A tryptophan on a strand near the C-terminus is the most distinctive residue at this site on the antirestriction protein ArdC from Litorivivens. Around it lie aliphatic side chains, histidines and glutamates, contributed by strands and an adjoining helical stretch. The binder is a helical minibinder of 82 residues. Every structure and outcome described here reflects how a structure prediction model sees the interface, and none comes from an experiment.

Target sequence, possibly one domain of the protein: MIRHFVLLKWNQTLSEEQLTTFNAAYAALPEQVTSIRNIAHGPDKQFYPGNYDYVLMLDFDNKADLDDYVASPAHAELLEKVVGPFLEGWAIAQIEI

Starting binder sequence: GAEEELLAGYPPSDRYVLQFIAVLAKYAVRAVRREYPDVSDEELERVRRRFLRWAARNLRRIAHRMTPRVVLRIIRRRIRER

Structure prediction before any mutation:
């Protein structure tokens, strides 16, 4: 199984309404991309200086399913319309579990 | 669309990183349009597509350097020198 991580850095402080919209968009991903086995997402707890602002974790059976997610319209729309307005930086990583 | 077509010519892993860069370019073009109201939408689109092709060709060298400010600076410069 492949565990995929996305760390996002915001260009501004998000309002409660903006965060609620963001959380709802990620919560809806498994309905749109059935190859997602597990999901976890949310604002970073800011325990240590220099942390990113938001974390997404997605599990897939294999890399091919991850690549299908990346190519999906759901992912493209989320990145462009929901993430894009606030995006300052990103980091991605994948591990085998 | 045109972005989907451009990105389809690259390996899946390159496409993923290019998707992030493409989003940054979209918002850079919106900002530059406000700065240069006389530039046509067609010209802005041509500059954006040329930037994305350049980014794709240089991806391994530049991916970790592509911030909103860097992308905006590049797009702004290309419009000025069009």
């Amino acid at each position: 199984m492949i565990r995929h991580f996305v760390l996002l850095k915001w260009n501004q402080t998000l309002s409660e309404e903006q965060l609620t919209t963001f959380n709802a968009a990620y919560a809806a991903l498994p309905e749109q991309v059935t190859s997602i086995r597990n999901i976890a997402h949310g604002p970073d707890k800011q325990f240590y200086p220099g942390n990113y602002d938001y974390v997404l974790m997605l599990d897939f059976d294999n890399k091919a399913d991850l690549d299908d997610y990346v190519a999906s319209p759901a992912h493209a729309e989320l990145l462009e319309k929901v993430v894009g307005p606030f995006l300052e930086g990103w980091a991605i990583a994948q591990i085998e579990i | 669309g045109a972005e989907e077509e451009l990105l389809a010519g690259y390996p899946p892993s390159d496409r993923y990183v290019l998707q992030f860069i493409a989003v940054l370019a979209k918002y850079a073009v919106r900002a530059v349009r406000r700065e240069y109201p006389d530039v046509s939408d067609e010209e802005l689109e041509r500059v954006r597509r040329r930037f994305l092709r350049w980014a794709a060709r240089n991806l391994r060298r530049i991916a970790h350097r592509m911030t909103p400010r860097v992308v905006l600076r590049i797009i702004r410069r290309r419009i000025r020198e069009r």

In the starting complex, the binder's second helix supplies most of the interface. Its Y16 sits by the target's H4, its F20 reaches the target's tryptophan, W90, and its V23, K26 and Y27 gather around the target's E80. Each mutant is made from and compared with the reference, meaning the best design so far, which is initially the starting binder.

The mutation Q19→V, in the binder's second helix, reduces predicted binding. The glutamine hydrogen-bonds to the target's H75 and to the backbone of its V70, whereas the mutant cannot be placed on the target with confidence. Valine is short and nonpolar, so it may fail to span the gap to these residues.

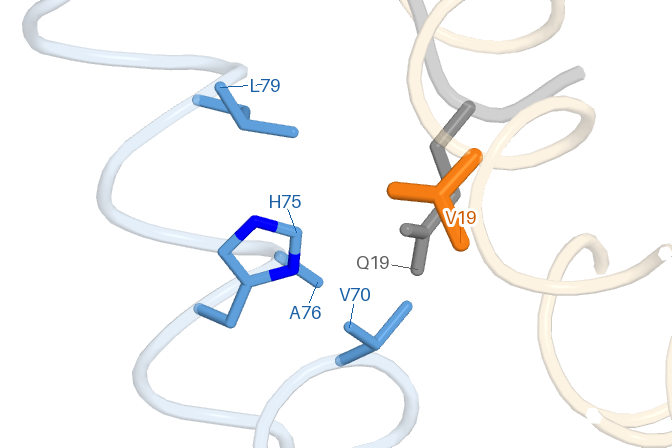
Q19→V beside target V70, H75, A76 and L79, with the old side chain in gray, the new one in orange and target residues in blue. Throughout, dashed lines are the polar contacts of just the one model drawn; the text counts only contacts that most of the models share.

With F20→D, in the same helix, the binder is far less likely to bind, by the model. The phenylalanine rests against the target's L79, L87 and W90, and no reliable arrangement of the complex emerges with aspartate. The probable cause is the loss of a large hydrophobic surface, compounded by the cost of burying a charge.

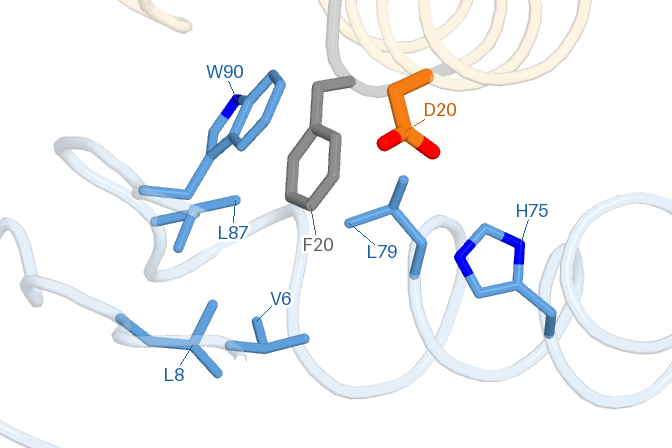
F20→D among target V6, L8, H75, L79, L87 and W90.

Predicted binding is reduced by Q19→D. The glutamine's hydrogen bonds to target V70 and H75 give way to an uncertain docking. Aspartate is polar but, like valine, shorter than glutamine, which suggests that polarity cannot make up for lost reach.

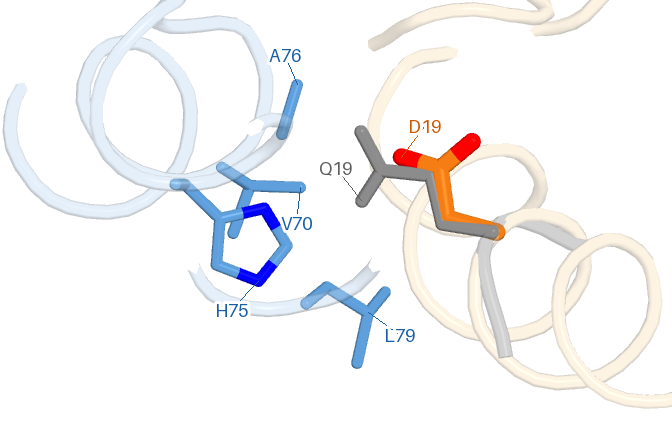
Q19→D with target V70, H75, A76 and L79.

The K26→F mutant, also altered in the second helix, is less likely to bind according to the model. Lysine lies along the target's E80 and forms a salt bridge with it, while the mutant has no well-defined position on the target. An aromatic ring offers no charge to complement the glutamate, which may account for the decline.

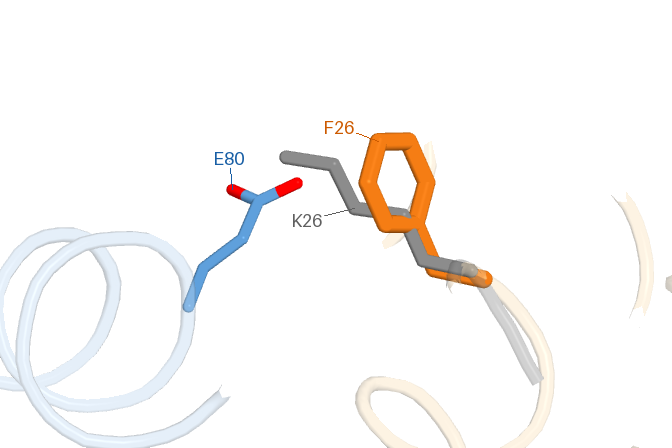
K26→F next to target E80.

Y16→E lowers predicted binding. The binder's tyrosine hydrogen-bonds to the target's H4 and nestles among H4, V70, H75 and I92. With glutamate, the model no longer settles on a complex. A carboxylate could accept a hydrogen bond from histidine, but is presumably a poor substitute for a ring against valine and isoleucine.

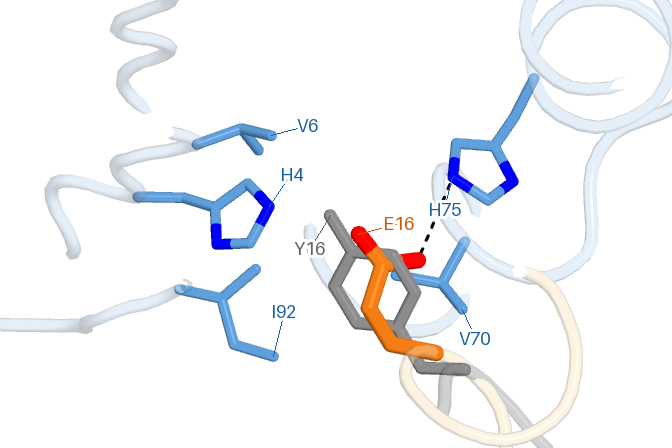
Y16→E with target H4, V6, V70, H75 and I92.

V23→I leaves predicted binding essentially unchanged, and the valine stays. Both side chains touch the target's L79 and G84, but isoleucine trades contact with E80 for contact with L87. Elsewhere, the hydrogen bond from binder Q19 to target H75 disappears, as does the salt bridge from binder K26 to target E80. The new hydrophobic contact may offset these losses, or the polar links may contribute little.

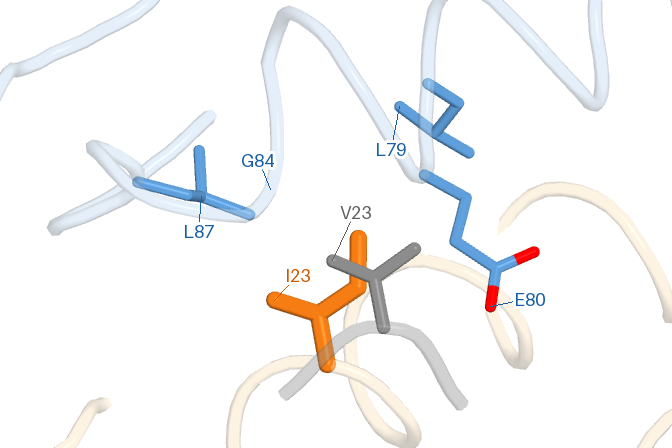
V23→I with target L79, E80, G84 and L87.

R50→E, in the binder's third helix, makes no appreciable difference to predicted binding and is not kept. Neither residue makes lasting contact with the target, so the charge reversal appears too remote to matter.

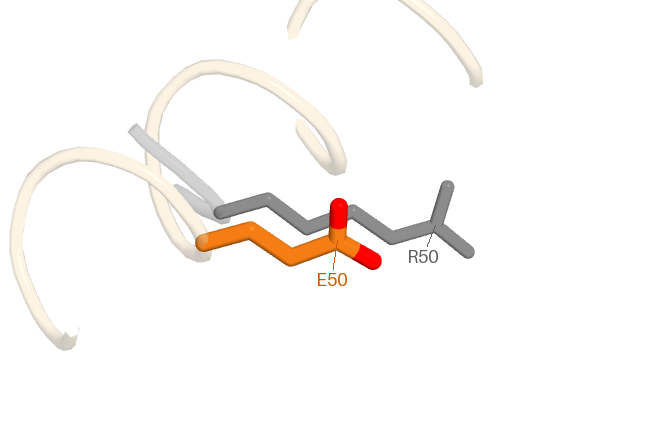
R50→E, with no target residue near enough to be drawn.

For K26→N, predicted binding is reduced. The lysine's pairing with target E80 is removed, and the mutant's placement is uncertain. Asparagine and phenylalanine both lack a positive charge and a long, flexible chain, and either feature could matter. Since V23→I loses the salt bridge without an evident penalty, that bond alone is an incomplete explanation.

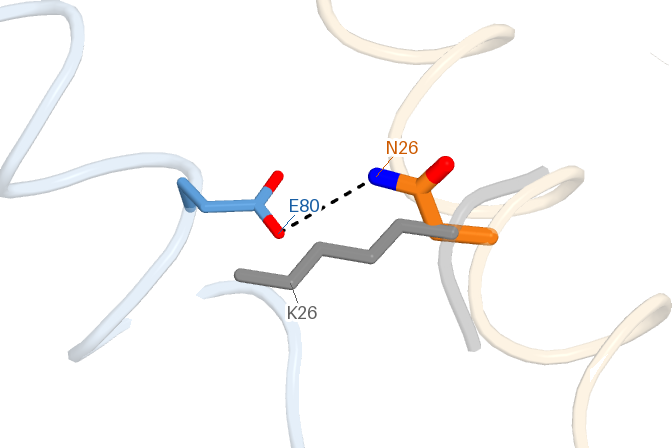
K26→N next to target E80.

The A63→D mutant, changed in the third helix, is about as likely to bind as the reference, by the model, and is set aside. Alanine only grazes the target's W90, and aspartate has no persistent partner on the target, so there seems to be little to lose.

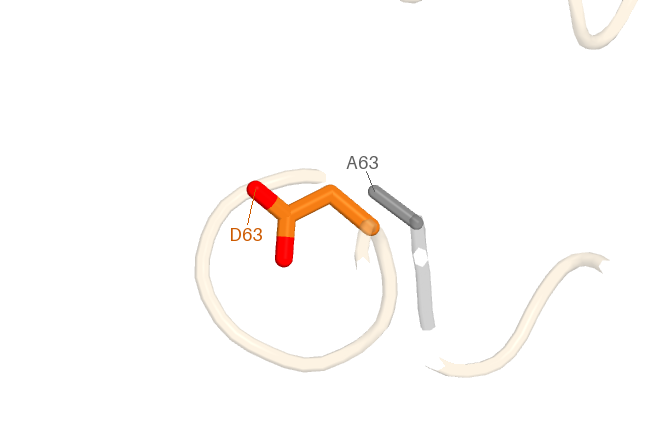
A63→D, with no target residue close enough to appear.

Predicted binding holds level with Q19→M, and glutamine is retained. Methionine gives up the hydrogen bonds to target V70 and H75 and instead lies against H75, A76 and L79. Set beside valine and aspartate, it suggests that a long, flexible side chain matters more here than hydrogen bonding does.

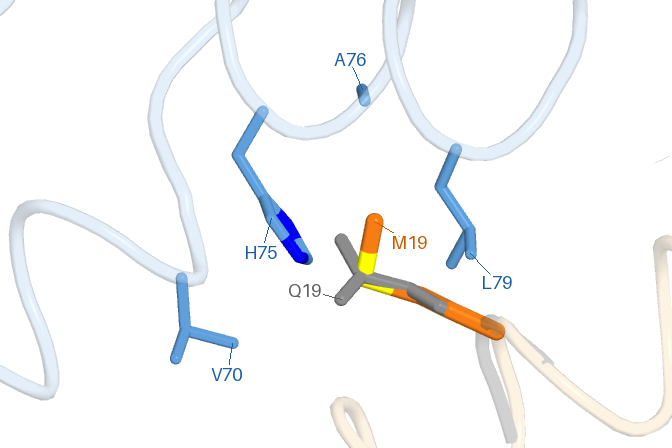
Q19→M with target V70, H75, A76 and L79.

V17→N, in the second helix, improves predicted binding. Valine merely brushes the target's W90, whereas asparagine hydrogen-bonds to it. The binder's I21 also comes to rest on W90, and its F20 gains contact with the target's L8. A small amide can supply the polar partner that valine cannot, and this plausibly seats the helix more closely. The mutant becomes the reference, and N17 is carried forward.

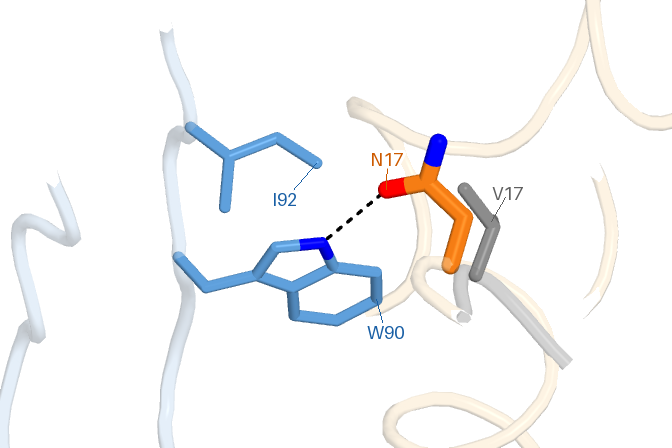
V17→N with target W90 and I92.

On this reference, F20→V sharply reduces predicted binding. Phenylalanine spans the target's L8, L79, L87 and W90, and the valine mutant yields no dependable complex. Because valine is hydrophobic and uncharged, the result points to lost bulk as a problem common to both valine and aspartate.

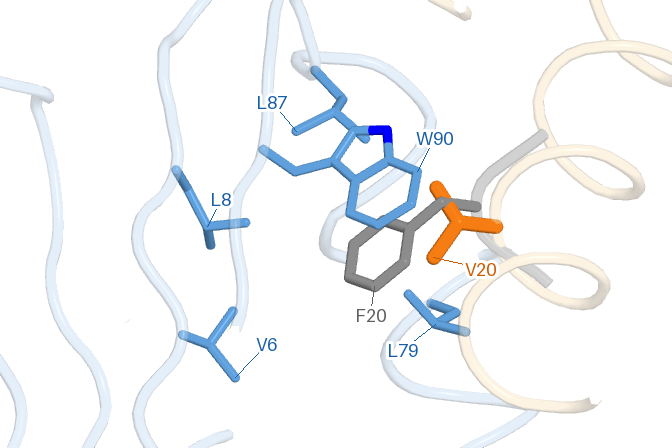
F20→V among target V6, L8, L79, L87 and W90.

By the model, I21→Y makes the binder less likely to bind. At this position in the second helix, both isoleucine and tyrosine lean on the target's W90, and the mutant even adds contact between binder H64 and target A91. The contacts do not explain the decline.

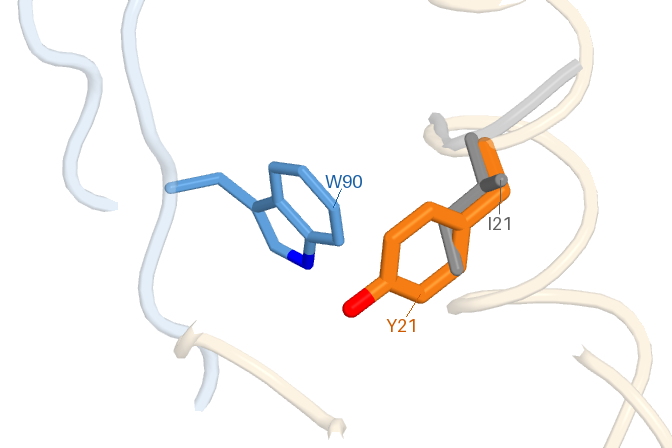
I21→Y beside target W90.

P68→R, in the binder's fourth helix, greatly improves predicted binding. Proline simply touches the target's E88. Arginine keeps that contact, reaches the target's N11, and uses its backbone to hydrogen-bond with E88, including a pairing of the two main chains. Proline has no backbone NH to donate, so freeing this group may matter as much as adding the arginine side chain. The positive charge suits an acidic neighbor, although no salt bridge is seen.

The interface also shifts toward the target's W90, which gains close contact with binder N17, L24 and M66. Meanwhile, binder P12 leaves target D67, binder F20 leaves target L8, and binder Q19 loses its hydrogen bond to target H75. This mutant becomes the reference, carrying both N17 and R68.

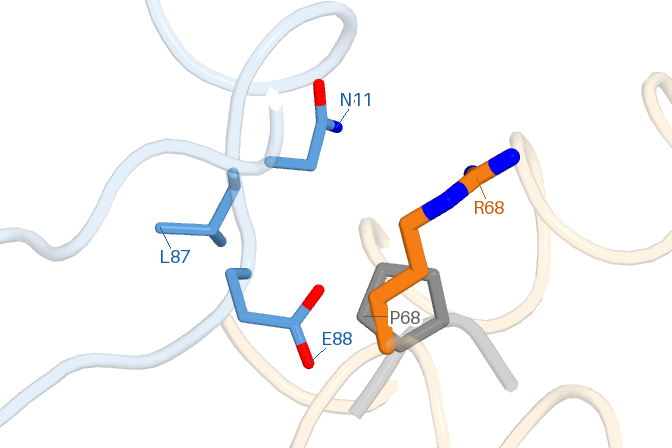
P68→R with target N11, L87 and E88.

Y16→E, now made on the reference containing N17 and R68, reduces predicted binding. This time the complex is well defined. Glutamate hydrogen-bonds to the target's H4 and H75 and touches V70, H75 and I92, but lacks the tyrosine's close fit against H4. Binder P12, R15 and Q19 gain contacts with target D67, V70 and H75, respectively, while binder N17 no longer presses against target W90. The added polar contacts apparently do not compensate for the missing ring.

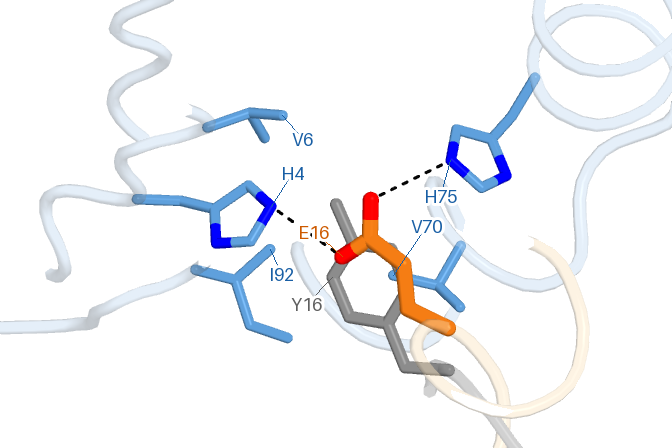
Y16→E with target H4, V6, V70, H75 and I92.

With Q19→K, predicted binding is much the same, so the reference stands. Glutamine's hydrogen bond to the backbone of target V70 is replaced by lysine lying against that residue. As with methionine, a long, flexible chain seems able to occupy the position without the hydrogen bond.

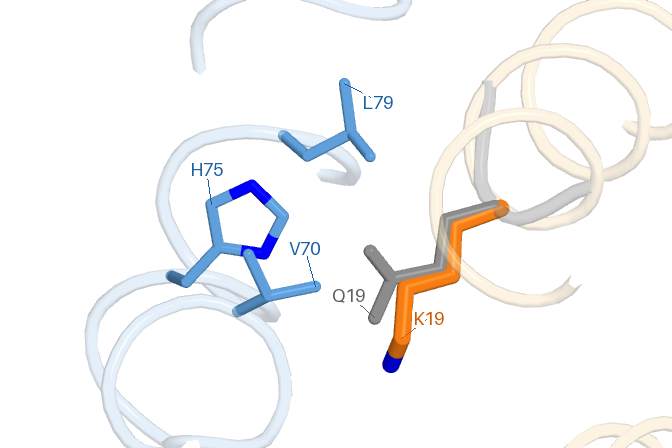
Q19→K with target V70, H75 and L79.

R69→K, in the fourth helix, leaves the binder about equally likely to bind in the model, and is not adopted. Both residues hydrogen-bond to the target's E88 through their backbone. That interaction and the positive charge are both preserved, which probably explains the neutral result.

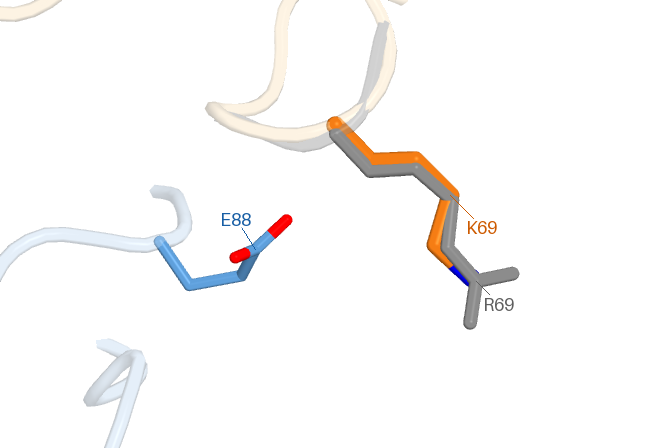
R69→K next to target E88.

Predicted binding is reduced with F20→I. Isoleucine, like phenylalanine, contacts the target's L79 and W90, but the surrounding interface adjusts. Binder N17 loses its close fit against target W90, and binder V23 parts from target G84. Binder R68 loses a backbone hydrogen bond to target E88 while gaining hydrogen bonds to the backbones of G84 and L87, and binder Q19 regains its bond to target H75. Isoleucine probably fills the space less completely than the ring does. Its penalty is milder than that of valine or aspartate, but the references differ, so the side chain alone cannot be credited.

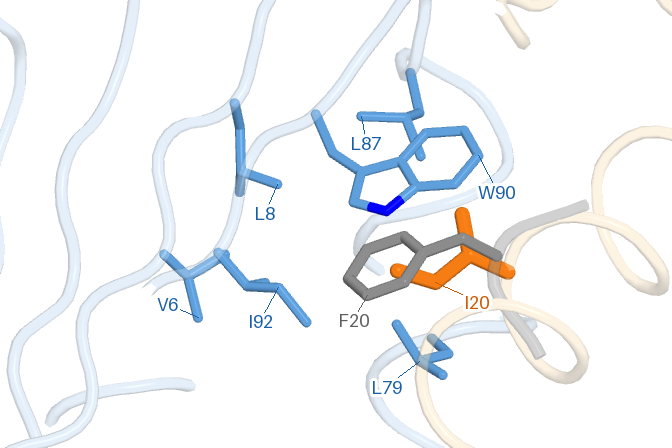
F20→I among target V6, L8, L79, L87, W90 and I92.

The best design overall combines V17→N and P68→R. It has a confidently modelled interface and, by the model, is far more likely to bind than the starting binder.

Final binder sequence: GAEEELLAGYPPSDRYNLQFIAVLAKYAVRAVRREYPDVSDEELERVRRRFLRWAARNLRRIAHRMTRRVVLRIIRRRIRER

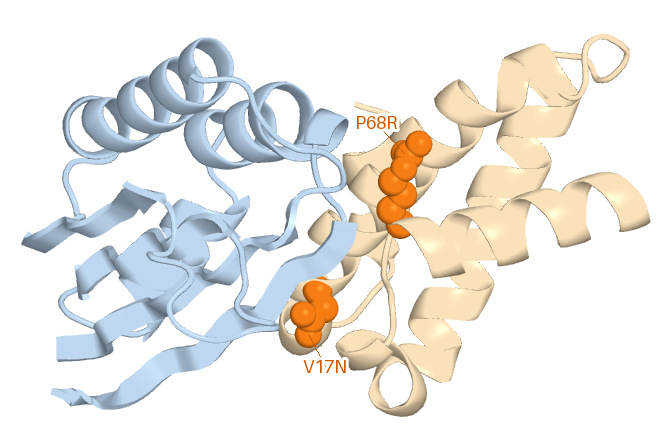
The whole final complex, with the target in pale blue, the binder in pale orange and side chains that differ from the start as orange spheres.

The predictions favor a binder that covers the target's W90 and the neighboring leucines with a hydrophobic helical face. Binder position 20 calls for a large ring, with phenylalanine preferred to every replacement tried, and I21, L24 and M66 complete the cover over W90. Binder position 17 benefits from asparagine as a hydrogen-bond partner for that tryptophan. Tyrosine suits position 16, among the target's H4, V70, H75 and I92, and position 19 accepts long, flexible side chains, whether polar or not. Valine or isoleucine serves at position 23, near the target's L79 and G84. Lysine is preferred at position 26, although its salt bridge to target E80 is absent from the final complex.

The predictions also favor backbone hydrogen bonds to the target's E88, supplied by arginine at binder position 68 and by arginine or lysine at 69. The choices to avoid are proline at 68, smaller or acidic residues at 20, glutamate at 16, short side chains at 19, tyrosine at 21, and phenylalanine or asparagine at 26.